User: A tryptophan sits on a strand of this UspA domain-containing protein, at the site where a 66-residue minibinder is modelled. How does the minibinder meet that site?

Target: MTEQQAHRFERGTDGPKVIVAGVDGSDSSLRAAAYAAGLARRQGALLAIVYVQPVLAGGAALGAPVADTTEEIAQDLAAQIRESMERIKGIFDIRWEFHTFRGDPYNGLVKAADDLTADAVVVGASEQAGHRFVGSVAVRLVKAGRWPVTVVP

Starting binder: MKIRFILGDEDKDEDDTSEYVADLPDDEVVHAWKLAADPNSELYKDMKKNAGPNIYAQSIIIIPDD

Predicted complex (target, then binder):
Amino acid sequence: MTEQQAHRFERGTDGPKVIVAGVDGSDSSLRAAAYAAGLARRQGALLAIVYVQPVLAGGAALGAPVADTTEEIAQDLAAQIRESMERIKGIFDIRWEFHTFRGDPYNGLVKAADDLTADAVVVGASEQAGHRFVGSVAVRLVKAGRWPVTVVP
Amino acid sequence: MKIRFILGDEDKDEDDTSEYVADLPDDEVVHAWKLAADPNSELYKDMKKNAGPNIYAQSIIIIPDD
Repeated sequence: MTEQQAHRFERGTDGPKVIVAGVDGSDSSLRAAAYAAGLARRQGALLAIVYVQPVLAGGAALGAPVADTTEEIAQDLAAQIRESMERIKGIFDIRWEFHTFRGDPYNGLVKAADDLTADAVVVGASEQAGHRFVGSVAVRLVKAGRWPVTVVP
Repeated sequence: MKIRFILGDEDKDEDDTSEYVADLPDDEVVHAWKLAADPNSELYKDMKKNAGPNIYAQSIIIIPDD
């Protein structure tokens, strides 16, 4: 028998210390954040909620109104997260931060996870434009194989 | 509530960043992005004075009080 098979499980020692939750305002992404909050509470981990404000790929084709909309989404998410965390503050003690910045949603989430030295990444199975599928961000994170990834339906 | 801004500089590489921390009232925190971009805000003016004329908010991190 190897020592690895004889090791006792020790709570609070080997669990994740930083959990990154990617959100985009969709219902599935908010459920993913709530799930990640539960993990962070049980593990004593930092919950870093990340919203990457998408930049236009073509820029000139779609114009400035999309950029204003993403800033409003970021402000609305910040308010929603604060209200949710305030409501549970007396019940649960969760260390959390909200990060937002412009960028490509996948590359931005990867950079945030790298910068925070994330131990796990949680994202929703987002449905934008009426299509039900695991979004490209979630698929790319799983294929990258750099972190344990949870995709929340 | 505290807000940590990661500041880029237009004259420097994207990875060459600085940090600016502000303590804002709770009702202003949710507007931190707009305040940091608004030349008329006291936050914007203070950031430019302390970090330089060509800085911009690259990232915003909202941190609850202990």

Model: All structures and binding outcomes here are computed from models of the complex, not measured. The tryptophan is the target's W96, and the binder's P64 rests against it. The binder's third strand runs alongside, with I60 and I62 making backbone hydrogen bonds to the target's T100 and F98. The binder's D26, V30 and W33 meet a target helix at R82, A79 and E71, respectively. Each variant is compared with the reference, the best design so far.

User: What does S to Q at position 59, in the binder's third strand, do?

Model: Predicted affinity is essentially unchanged. Serine packs against the target's F101, and glutamine keeps that contact while reaching H99 with a hydrogen bond. The added bond brings no clear benefit here, so the starting design remains the reference.

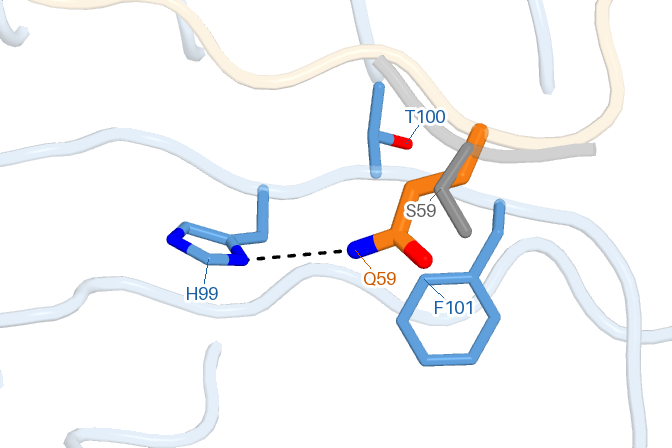
S to Q at position 59 near the target's H99, T100 and F101, with the old side chain gray, the new one orange and target residues blue. The close-ups each come from a single predicted structure, whose polar contacts are dashed; some don't hold up in repeat predictions, and the text doesn't count them.

User: And P to S at position 64, in the loop after that strand?

Model: This mutation is predicted to strengthen binding. Proline only packs against the target's W96, whereas serine also hydrogen-bonds to its backbone, including through its own main chain. The binder's I62 gains contact with W96 too. Proline lacks a backbone NH, so replacing it plausibly lets the strand pairing extend. This variant becomes the reference.

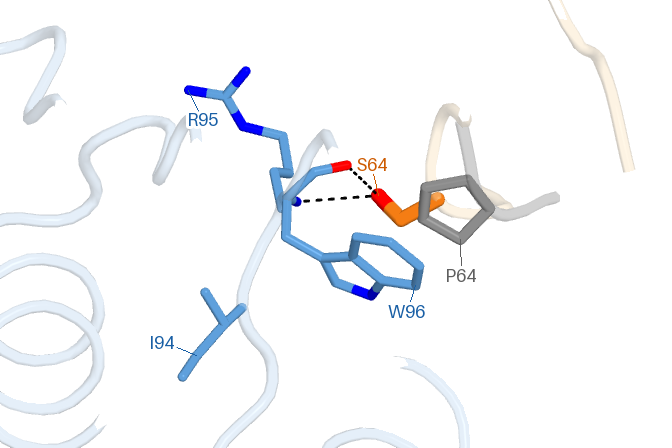
P to S at position 64, with the target's I94, R95 and W96.

User: How about I to K at position 62, within the strand?

Model: Predicted affinity decreases sharply. Isoleucine lies against the target's W96 and F98, while the lysine variant has no reliable placement on the target. A charge is probably costly to bury beside those aromatic rings.

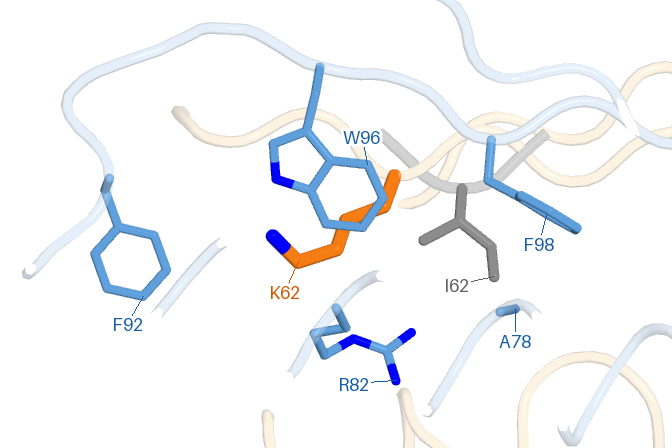
I to K at position 62, with the target's A78, R82, F92, W96 and F98.

User: What about I to K next door, at position 61?

Model: The modelled interaction gets much weaker, and the binder's position becomes uncertain. Isoleucine packs against the target's E97 and H99. Lysine might seem a good partner for glutamate, but the compact, branched isoleucine may matter more for packing and for keeping the strand in shape.

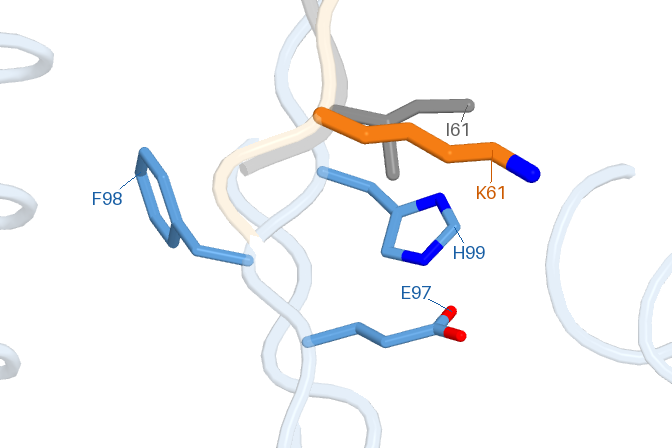
I to K at position 61, with the target's E97, F98 and H99.

User: What follows from I to A at position 63, near the strand's end?

Model: Predicted binding stays about level. Isoleucine packs against the target's E97, whereas alanine only grazes W96 and E97, and the binder's S59 loses its packing with F101. Bulk at position 63 seems dispensable, but the reference keeps isoleucine.

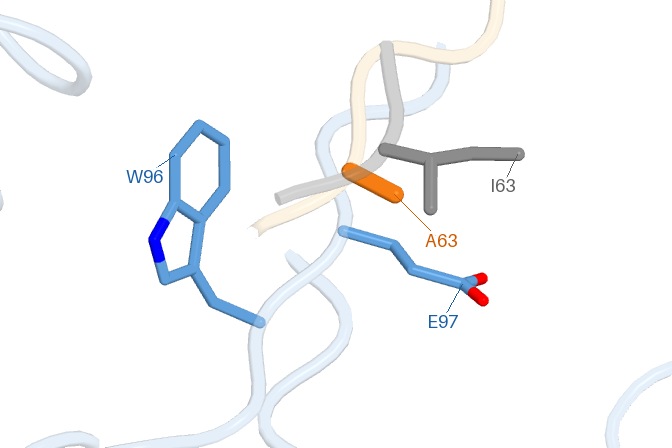
I to A at position 63, with the target's W96 and E97.

User: And W to L at position 33, in the binder's second helix?

Model: That is predicted to diminish binding greatly. In the reference, tryptophan touches the target's Q53, E71 and T100, bridging helix and sheet. No dependable complex emerges with leucine, which is likely too small to span the same surface.

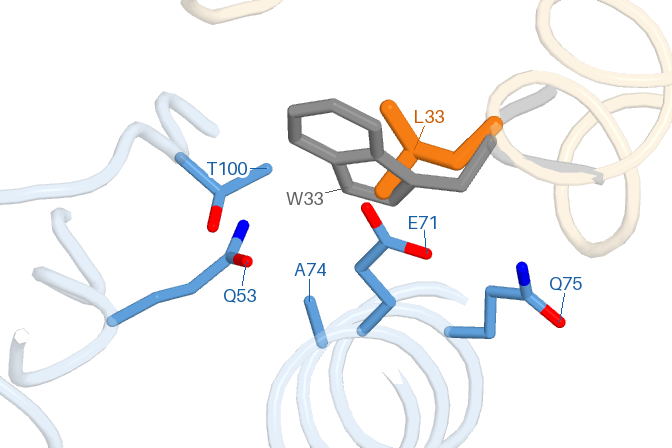
W to L at position 33, overlaid on the reference pose, with the target's Q53, E71, A74, Q75 and T100.

User: How does I to R at position 62 fare?

Model: It is far inferior by the score. Isoleucine's packing against the target's W96 and F98 gives way to an unresolved binding mode. As with lysine, a charged tip probably suits this nonpolar patch poorly, and the target's nearby R82 may repel it.

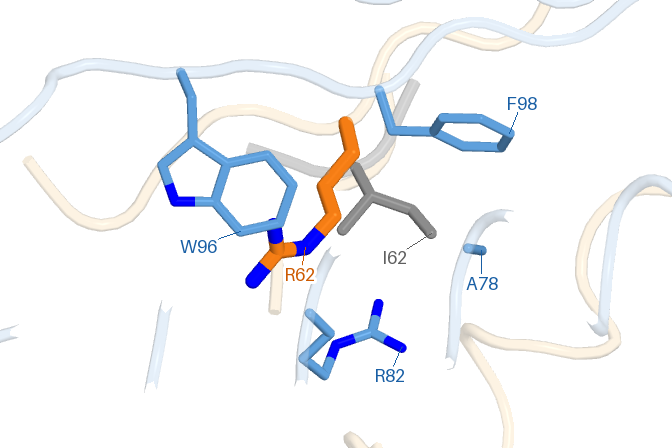
I to R at position 62, with the target's A78, R82, W96 and F98.

User: What happens with K to E at position 34, in the second helix?

Model: Predicted affinity decreases steeply. Lysine rests against the target's Q75, and the glutamate variant cannot be placed with confidence. That modest contact hardly explains so large an effect, though reversing the charge could disturb the already acidic binder.

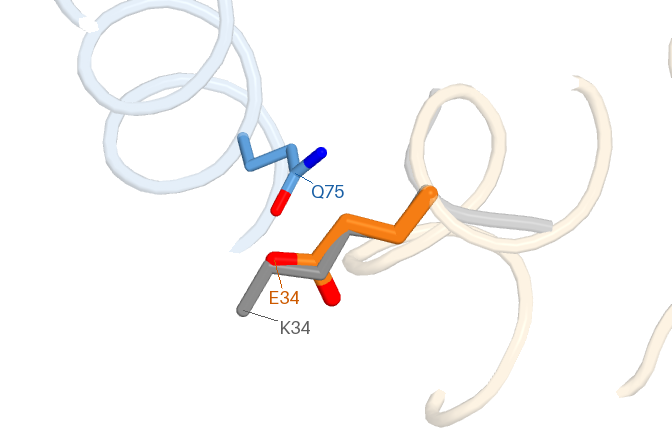
K to E at position 34, overlaid on the reference pose, with the target's Q75.

User: Back in the strand, what about I to Y at position 60?

Model: The mutation is predicted to weaken binding. Isoleucine's link to the target is a backbone hydrogen bond with T100, and with tyrosine the pose is uncertain. Tyrosine could make the same bond, so the contacts leave the cause open, although its ring may fit poorly.

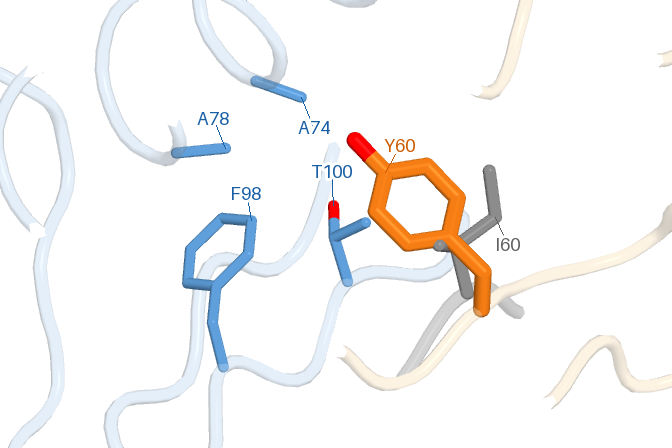
I to Y at position 60, with the target's A74, A78, F98 and T100.

User: And I to N at position 62?

Model: The modelled interaction gets far weaker, with no trustworthy arrangement of the chains. Asparagine is neutral, so charge alone cannot explain the pattern at this position. Like lysine and arginine, it puts a polar group where isoleucine offers hydrocarbon to the target's W96 and F98.

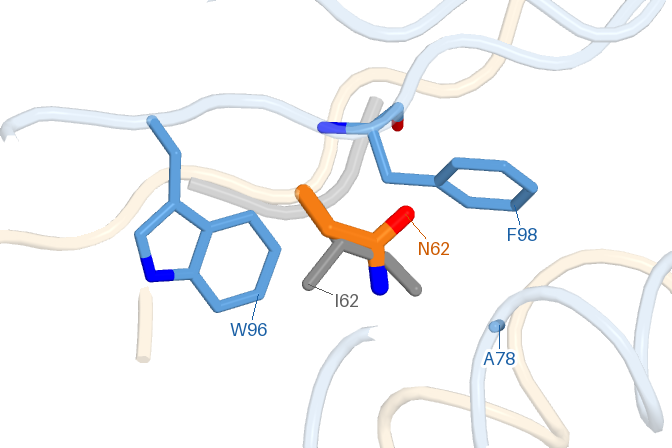
I to N at position 62, with the target's A78, W96 and F98.

User: What does I to Y at position 61 give?

Model: It gives a large decrease in predicted affinity. Isoleucine fits against the target's E97 and H99, but the tyrosine variant finds no convincing pose. Since neither a long cation nor an aromatic ring substitutes, isoleucine's compact shape seems to matter.

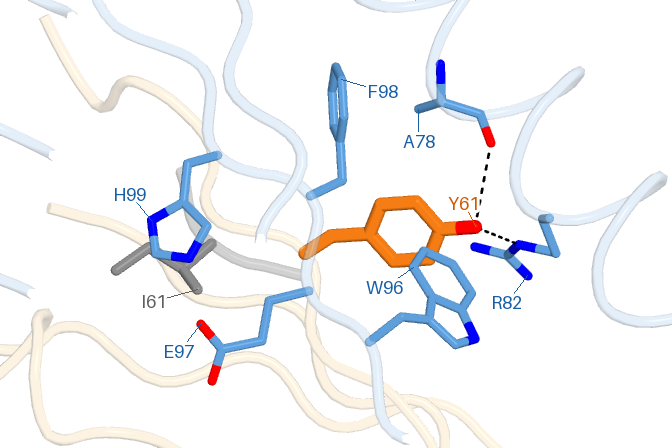
I to Y at position 61, with the target's A78, R82, W96, E97, F98 and H99.

User: How about I to T at position 60?

Model: This is predicted to weaken binding severely. The reference's backbone bond to the target's T100 can no longer be placed reliably. Threonine keeps isoleucine's branching but, like tyrosine, adds a hydroxyl. A fully nonpolar side chain may be needed to support the strand, though the contacts do not establish that.

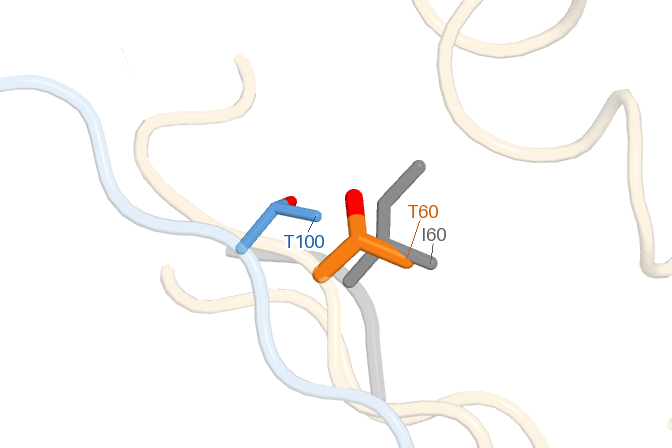
I to T at position 60, with the target's T100.

User: What about V to D at position 30, in the binder's first helix?

Model: It is predicted to boost binding greatly. Valine packs against the target's A79. Aspartate keeps that contact, adds A78 and forms a salt bridge with R82, while the binder's D65 gains one with the target's K89. A short acid probably suits this spot because it fits against the small alanines and still reaches the arginine. This variant is the new reference.

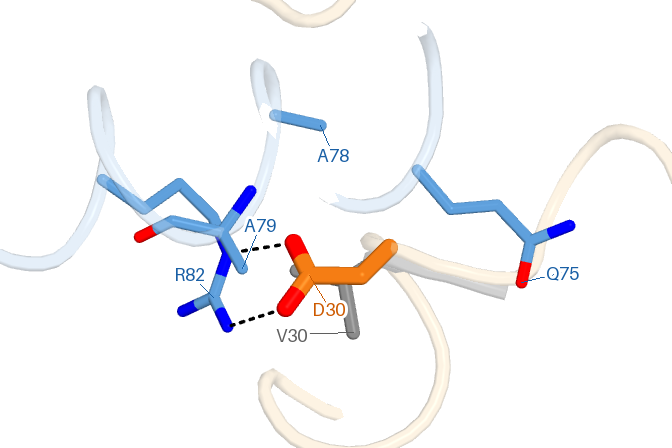
V to D at position 30, with the target's Q75, A78, A79 and R82.

User: What does S to Q at position 59 do in this reference?

Model: Here predicted affinity increases. Serine now only brushes the target's T100 and F101, whereas glutamine packs against F101 and hydrogen-bonds to H99. Elsewhere, the binder's D26 gains contact with the target's R82 and its W33 hydrogen-bonds to Q53, although the bridge from D65 to K89 is lost. The mutation was neutral in the starting design, so its value seems to depend on context, perhaps because serine contributes less here. It joins S64 and D30 in the reference.

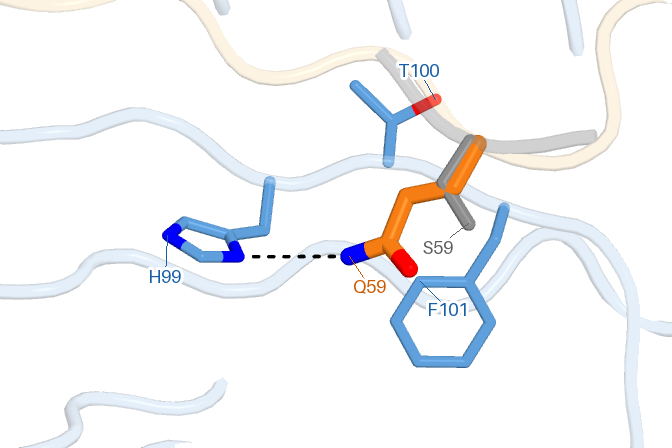
S to Q at position 59, with the target's H99, T100 and F101.

User: And D to N at position 66, the binder's C-terminus?

Model: The modelled interaction is about as strong as before. Aspartate has no lasting contact with the target, and asparagine merely skims I94 and R95. This end probably lies too far out for its charge to matter, and the reference stands.

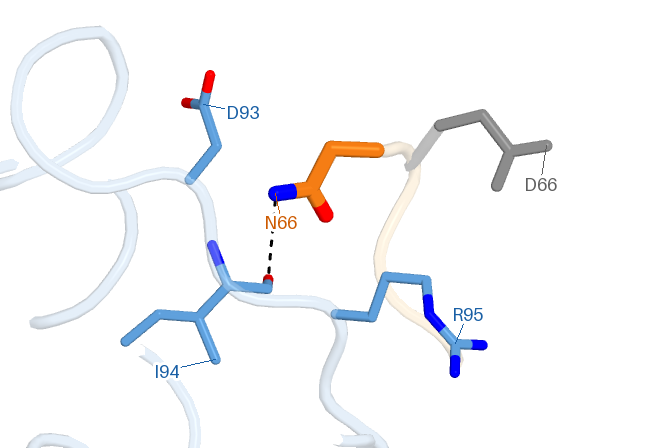
D to N at position 66, with the target's D93, I94 and R95.

User: What comes of I to M at position 62?

Model: The two are comparable by the score. Methionine preserves the packing against the target's W96 and F98 and the backbone bond to F98. It also reaches A78, while the binder's W33 loses contact with the target's E71. This supports a need for nonpolar character rather than isoleucine's exact shape. The reference keeps isoleucine.

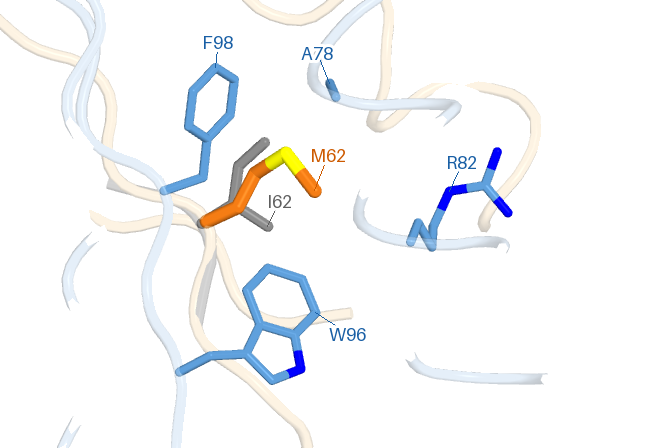
I to M at position 62, with the target's A78, R82, W96 and F98.

User: Which design comes out best, and what does this target want?

Model: The best carries P to S at position 64, V to D at position 30 and S to Q at position 59. Its modelled interface is confident, and its predicted binding is far stronger than the starting design's.

Final binder: MKIRFILGDEDKDEDDTSEYVADLPDDEVDHAWKLAADPNSELYKDMKKNAGPNIYAQQIIIISDD

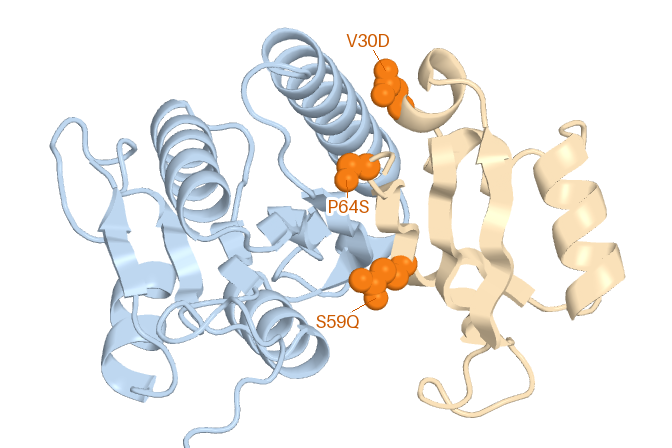
The final complex, with the target pale blue, the binder pale orange and side chains that differ from the start as orange spheres.

The predictions favor a binder strand that pairs with the target's backbone at T100, F98 and W96, with serine rather than proline at binder position 64. They favor isoleucine at 60 and 61, and isoleucine or methionine at 62 against the target's aromatic rings. In the binder's helices, they favor aspartate at 30 facing the target's R82, tryptophan at 33 spanning helix and sheet, and lysine at 34. Glutamine at 59 helps once S64 and D30 are present, while 63 and 66 tolerate the mutations tried. The predictions argue against polar or charged side chains at 60 to 62, tyrosine at 60 or 61, shrinking 33 to leucine and reversing the charge at 34.